# Minibinder variants against ribosomal protein bL17

The target was bL17, a protein of the bacterial large ribosomal subunit. The sequence used was: MRHRHGLRKLNRTSSHRLAMLRNMSNSLIEHEVIKTTLPKAKELRKVVEPLITLGKKPSLANRRLAFNRLRDRDSVTKLFDVLGPRFANRPGGYLRILKFGFRVGDNAPMALVELLDRPEVEEVENVAEAE

The site ran from the target's N-terminal stretch (H3 to T13) across helical segments bearing R17 to R22, K42 to L54 and L60 to R69, and ended at R71.

The starting binder had 94 residues and met this site with three helices: MTTIEKIAEIVEKLMSVPLSDEDQILLAMHLDAVLNVADDFLDNDSPQPDATKEQVKELFEIAMNIGKKQINHPEVIKLLEELLEALKQLVEEN

The two are predicted to dock like this:
Amino acid sequence: MRHRHGLRKLNRTSSHRLAMLRNMSNSLIEHEVIKTTLPKAKELRKVVEPLITLGKKPSLANRRLAFNRLRDRDSVTKLFDVLGPRFANRPGGYLRILKFGFRVGDNAPMALVELLDRPEVEEVENVAEAE
Amino acid sequence: MTTIEKIAEIVEKLMSVPLSDEDQILLAMHLDAVLNVADDFLDNDSPQPDATKEQVKELFEIAMNIGKKQINHPEVIKLLEELLEALKQLVEEN
């Protein structure tokens, strides 16, 4: 027994699969756009959308639950300080999945996953320069 | 039958429900989070044992509601409700 009670060992799922999904979740929160396979994009949406819903209701319990899912303090901070407020008036559907071609080699279907309602400030500057 | 043995039985039943690969990993991520919280609560050497019994039970309730909505499957919902009650009992015993 690694800990005194060892309850976490009851979950026999491979830690590698959990870590990959956790890492992709953290990457999406940090960068707000990632590229992955279409099946992984669908899994990622299922993981991240409830986390954003948690971020809309700051509390110690919600922060602890988010940390136990993400295991990254910077991601949890952004989730509650930035993403929660951004989506406060949206009841759900915070992500968009766009089909993005096929990977060379194995022809895997690819997707672009992005958070909605991203700030548009950069686009205003680009439009002005196109003049 | 101890509360820990009840929890182990419920988790075993959850792991046995026929689910898609996507739902299996979502369930596993959910179980990882709640079982780590339970372990941390029971650990006498925890460097930050600030959570009250009521706060820990609230966390379990929030987590179970997320899991039930995310995996919307009748057998999973039933077992997650049973798990919630066993986790609450574990907290009360310690």

All structures were computed, and each outcome reflects a model's assessment of the interface rather than a measurement. Changes always refer to binder residues. Each variant was made from and compared with the current lead, initially the starting design, and its changes were carried forward only where stated.

1. Q70R replaced a helix 3 glutamine that hydrogen-bonded to the backbone of target K46. The change was expected to hurt. The model could not place the binder with confidence, but arginine may have lost that bond while bringing positive charge to a basic surface.

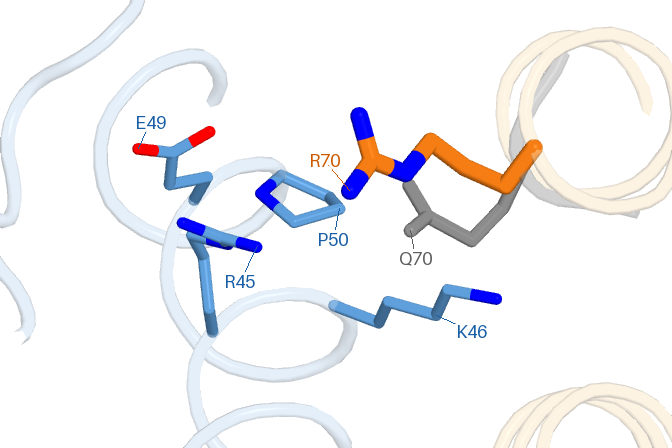
Q70R is shown with the old side chain in gray, the new one in orange, and target R45, K46, E49 and P50 in blue. Throughout, dashed lines are the polar contacts of just the one model drawn; the text goes by what most predictions agree on, which may be fewer bonds.

2. M15Q+D43N altered a helix 1 methionine that lay against target R12 and a helix 2 aspartate with no steady partner. By the model, this variant was more likely to bind, and it became the current lead. Binder Q15 kept the packing and added hydrogen bonds to the backbone of target L10 and R12, while binder N43 only grazed the target's N-terminus. The new bonds were a plausible cause, although neither change was tried alone.

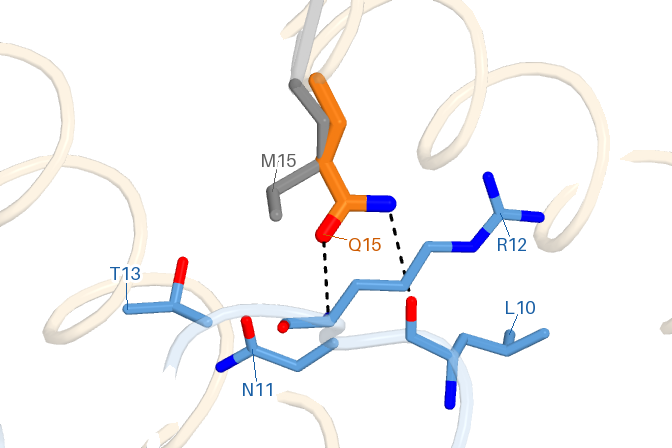
M15Q is shown beside target L10, N11, R12 and T13.

3. Q15V exchanged that backbone-bonding glutamine for a short, branched residue. Binding was predicted to be less likely. The valine made no steady target contact, probably because it lacked both the reach and the polar tip of glutamine.

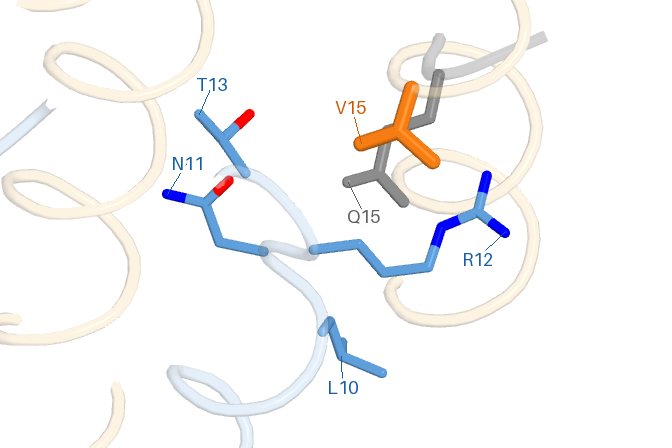
Q15V appears with target L10 through T13.

4. N43E changed the helix 2 asparagine that brushed target R2, H3 and H5. It was expected to make little difference, and the lead kept asparagine. The glutamate rested against target R4 without a salt bridge, suggesting that charge mattered little here.

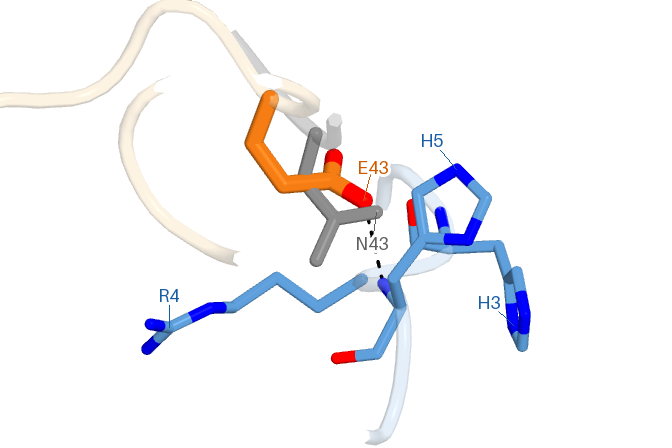
N43E is drawn with target H3, R4 and H5.

5. D39V+P49V replaced a helix 2 aspartate, which salt-bridged target R8 and bonded to the backbone of target L7 and R8, and a loop proline whose backbone bonded to target R64. The pair was expected to hurt. Binder V39 only packed against target R4, L7 and R8, and the loop largely let go of target R64. Lost polar bonds at either position could have been responsible.

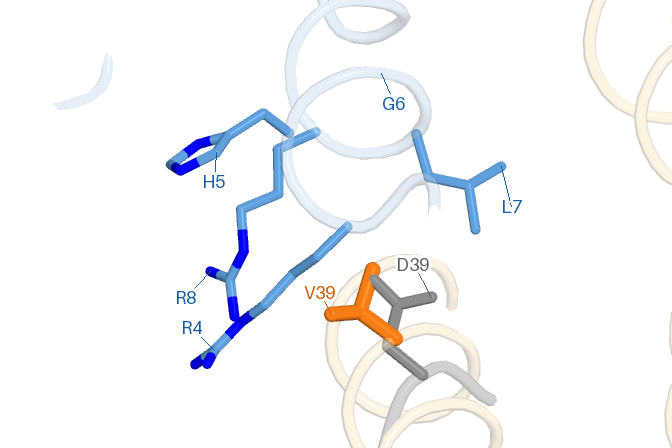
D39V is shown alongside target R4 through R8.

6. D40Q+A63W changed a helix 2 aspartate paired with target R8 and a helix 3 alanine resting on target L65. The model rated this variant less likely to bind. The glutamine had no steady partner, while the tryptophan spread over target L65, N68 and R69. The cost may have come from the missing salt bridge, the added bulk or both.

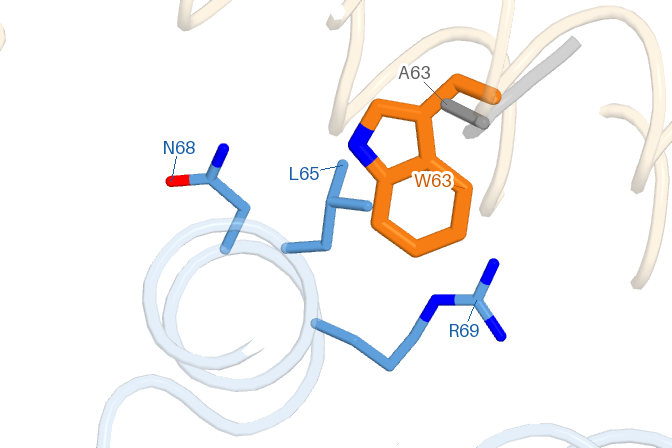
A63W appears with target L65, N68 and R69.

7. Q55L replaced a helix 3 glutamine that only skimmed target L60 and A61. It was expected to hurt greatly, and no reliable arrangement of the complex emerged. The glutamine's faint contacts did not explain so large an effect.

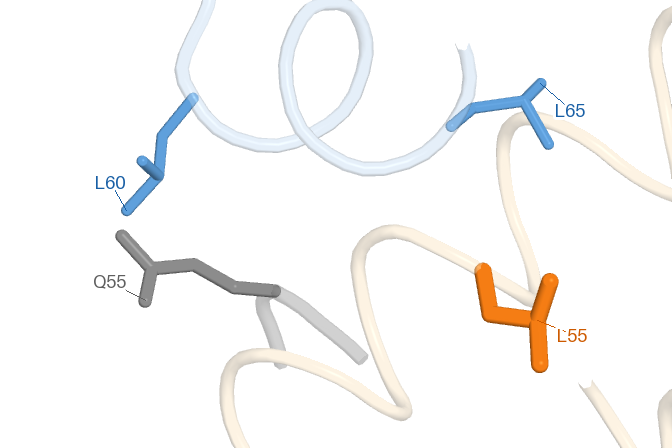
Q55L is overlaid on the earlier design's pose, with target L60 and L65.

8. Q15W put a large aromatic ring in place of the glutamine bonded to the backbone of target L10 and R12. By the model, binding became less likely. The tryptophan made only glancing contact with target L10 to T13, and binder E22 stopped packing against target K46. The ring probably could not reproduce the amide's bonding geometry.

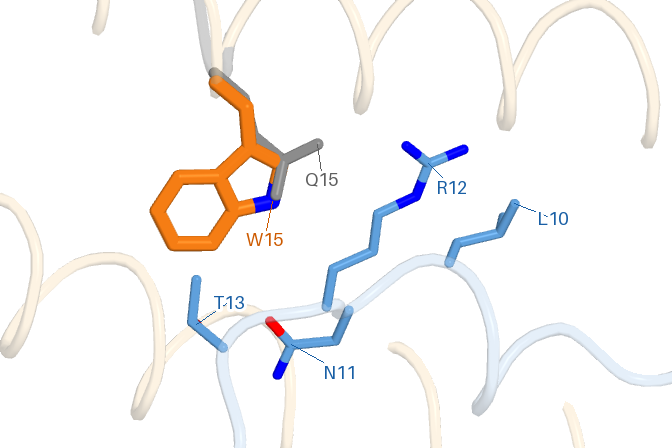
Q15W is drawn beside target L10, N11, R12 and T13.

9. D32Y replaced a helix 2 aspartate that lay against target L18 and formed a salt bridge with target R22. The variant was far less likely to bind, by the model, which found no dependable placement for it. Tyrosine presumably removed a useful charge pair and crowded the middle of the interface.

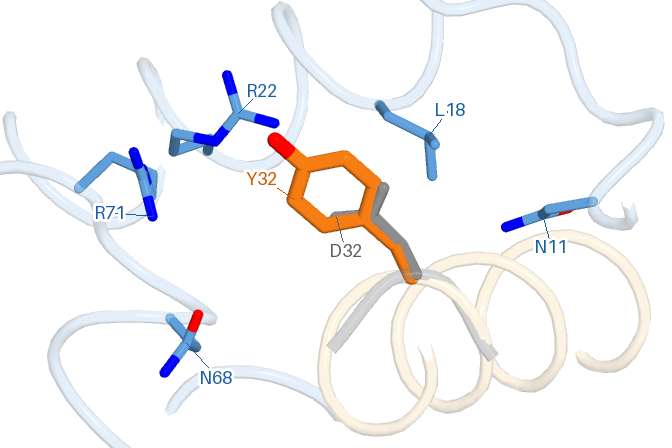
D32Y is shown among target N11, L18, R22, N68 and R71.

10. Q15Y substituted tyrosine for the helix 1 glutamine that held the backbone of target L10 and R12. This was expected to hurt badly. The tyrosine packed against and hydrogen-bonded to target N11 and R12, but lacked the bond to target L10. Glutamine's particular fit seemed to matter more than hydrogen bonding as such, though the contacts left the size of the drop unexplained.

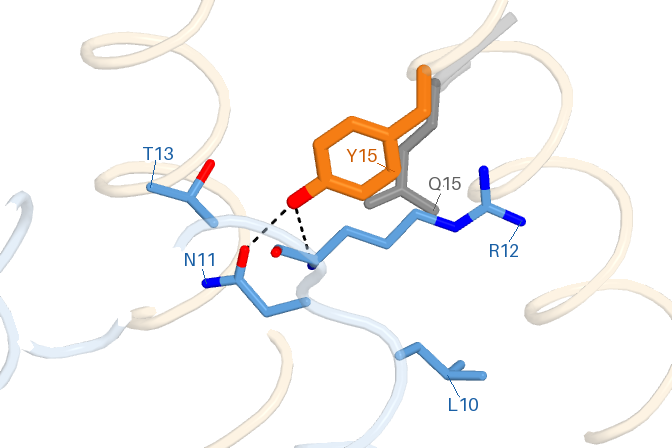
Q15Y appears next to target L10 through T13.

11. D50P changed a loop aspartate in marginal contact with target R64. The predicted chance of binding was about the same, and the lead stayed as it was. Proline's contact was just as faint, so this side chain probably contributed little.

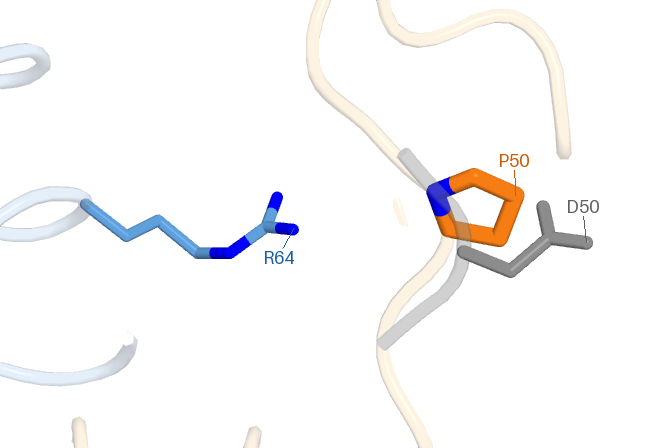
D50P is drawn with target R64.

12. L31G+I62T altered a helix 2 leucine that grazed target N11 and a helix 3 isoleucine lightly touching target L54, A61, N62 and L65. Together they were expected to hurt severely. The binder could not be positioned with confidence. Both changes removed hydrophobic bulk and introduced poorer helix formers, so either may have unsettled the binder's own fold.

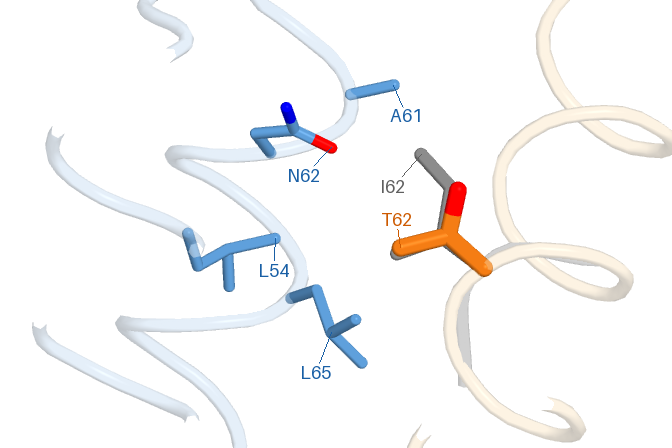
I62T is shown with target L54, A61, N62 and L65.

13. M29G+L35V shortened two helix 2 residues, a methionine nestled against target L18, L21 and V47 and a leucine lying on target L7. The model judged binding less likely. The glycine scarcely reached target L18 and R69. The valine met target L7 and R8, but binder D39 lost its bond to the backbone of target R8. Uncovering the hydrophobic patch was a likely cost, though it was not isolated.

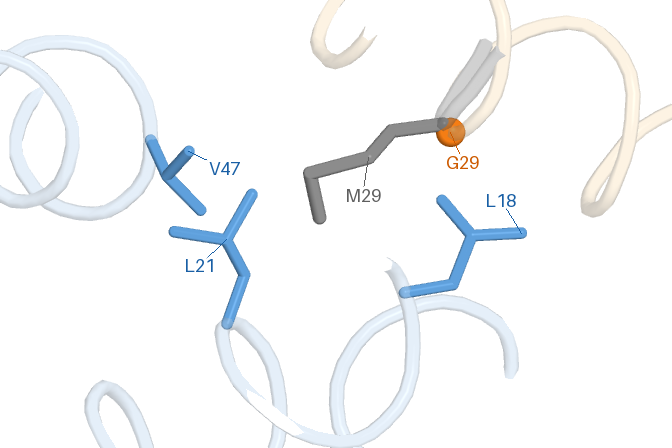
M29G appears with target L18, L21 and V47.

14. E22R reversed the charge of a helix 2 glutamate that packed against and salt-bridged target K46. The reversal was expected to hurt. The arginine still lay against that lysine, so repulsion had probably replaced attraction.

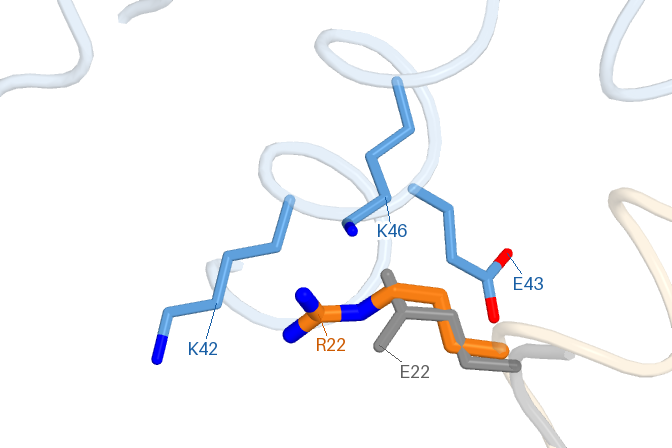
E22R is drawn beside target K42, E43 and K46.

15. V56E replaced a helix 3 valine that had no steady contact with the target. By the model, the variant was far more likely to bind, and it became the current lead. The glutamate formed a salt bridge with target R64. Binder P47 also settled against that arginine, and binder M29 and N43 reached target R69 and R4, respectively. The gain probably came from giving an accessible positive charge a partner.

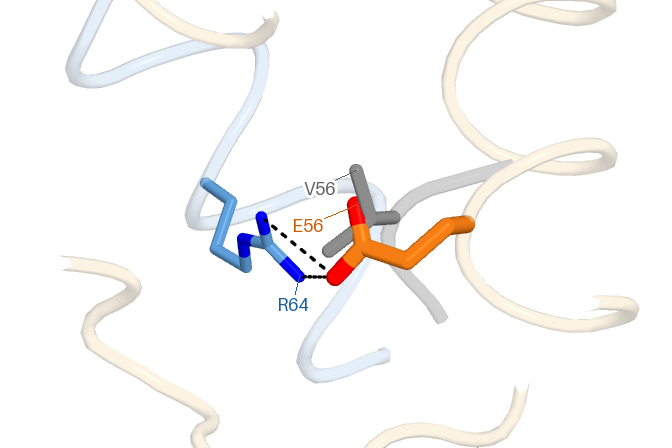
V56E is shown with target R64.

16. K6R+M29A changed a helix 1 lysine with no steady target contact and the helix 2 methionine, which now lay against target L21, V47 and R69. The combination was expected to hurt greatly. The new arginine found no partner, the alanine only brushed target L18, and binder D32 lost a salt bridge to target R71. As in variant 13, lost methionine packing was the likelier cause, but a second change again left room for doubt.

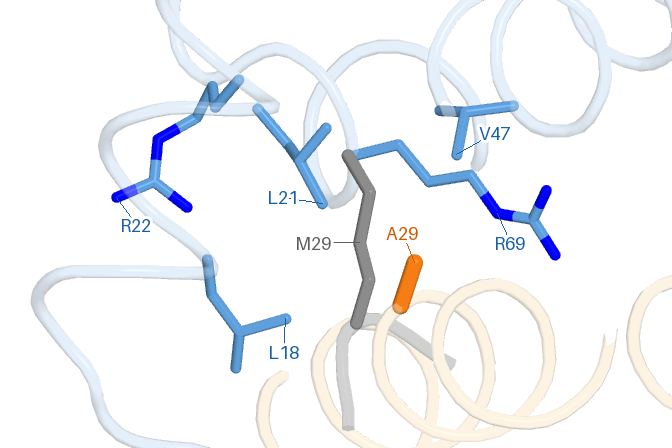
M29A appears among target L18, L21, R22, V47 and R69.

17. L31R+N44Y replaced a helix 2 leucine and a loop asparagine that lightly touched target N11 and R2, respectively. Binding was predicted to be far less likely. The arginine only skimmed target N11 and T13, the tyrosine made no steady contact, and binder Q15 and I25 lost some packing. Taken with variant 12, this suggested a supporting role for binder L31, although it was never changed alone.

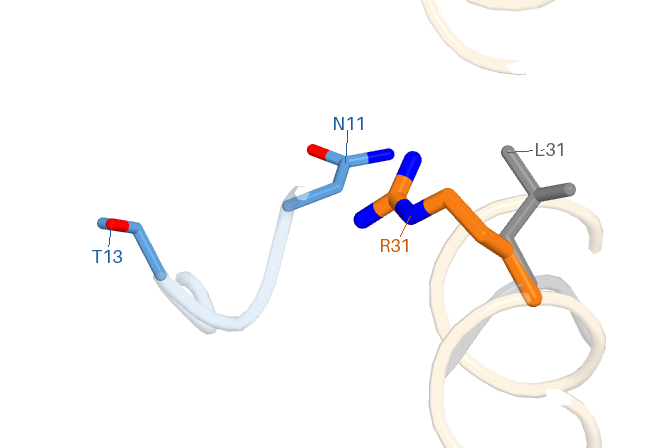
L31R is drawn with target N11 and T13.

18. Q48W replaced a loop glutamine that rested on target L60 and R64 and hydrogen-bonded to the latter. The change was expected to help, and the variant became the current lead. The tryptophan lay across target L60, R63, R64 and F67. Its broad ring suited both nonpolar side chains and arginines, which probably outweighed the lost hydrogen bond.

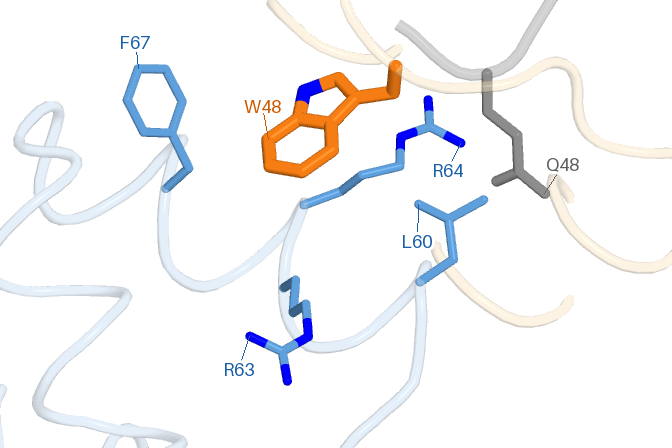
Q48W is shown with target L60, R63, R64 and F67.

The best design overall was variant 18, carrying M15Q+D43N+Q48W+V56E. By the model it was far more likely to bind than the start, and its interface was predicted with confidence. Its sequence was: MTTIEKIAEIVEKLQSVPLSDEDQILLAMHLDAVLNVADDFLNNDSPWPDATKEQEKELFEIAMNIGKKQINHPEVIKLLEELLEALKQLVEEN

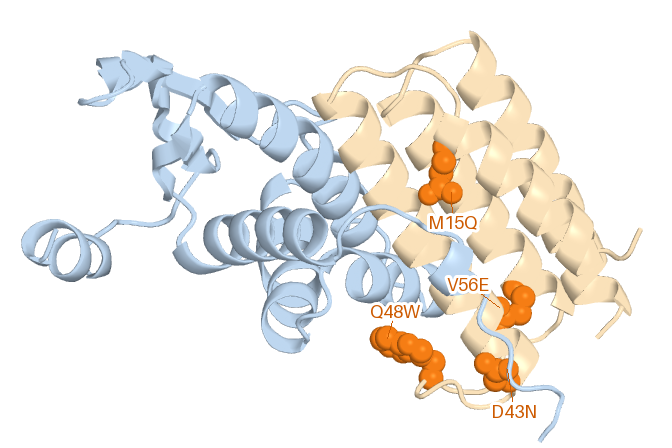
The final complex is shown with the target in pale blue, the binder in pale orange and the side chains that differ from the start as orange spheres.

Against this target, the predictions favored acidic side chains placed to meet particular basic ones. Binder E22 paired with target K46, binder D32 with target R22 and R71, and binder E56 with target R64. Binder D39 and D40 both engaged target R8, though each was tested only alongside another change. Glutamine was preferred at binder positions 15 and 70, where it bonded to the target's backbone.

Between these polar anchors, the predictions favored a large aromatic at binder position 48, over target L60 and F67, and apparently a long hydrophobic side chain at binder position 29, over target L21 and V47. Binder positions 43 and 50 tolerated the single changes tried. The model disfavored arginine at binder positions 22 and 70, valine or aromatics at 15, tyrosine at 32 and leucine at 55. It also disfavored every variant that shortened binder M29 or replaced binder L31, so a faint target contact did not always mean a residue was free to change.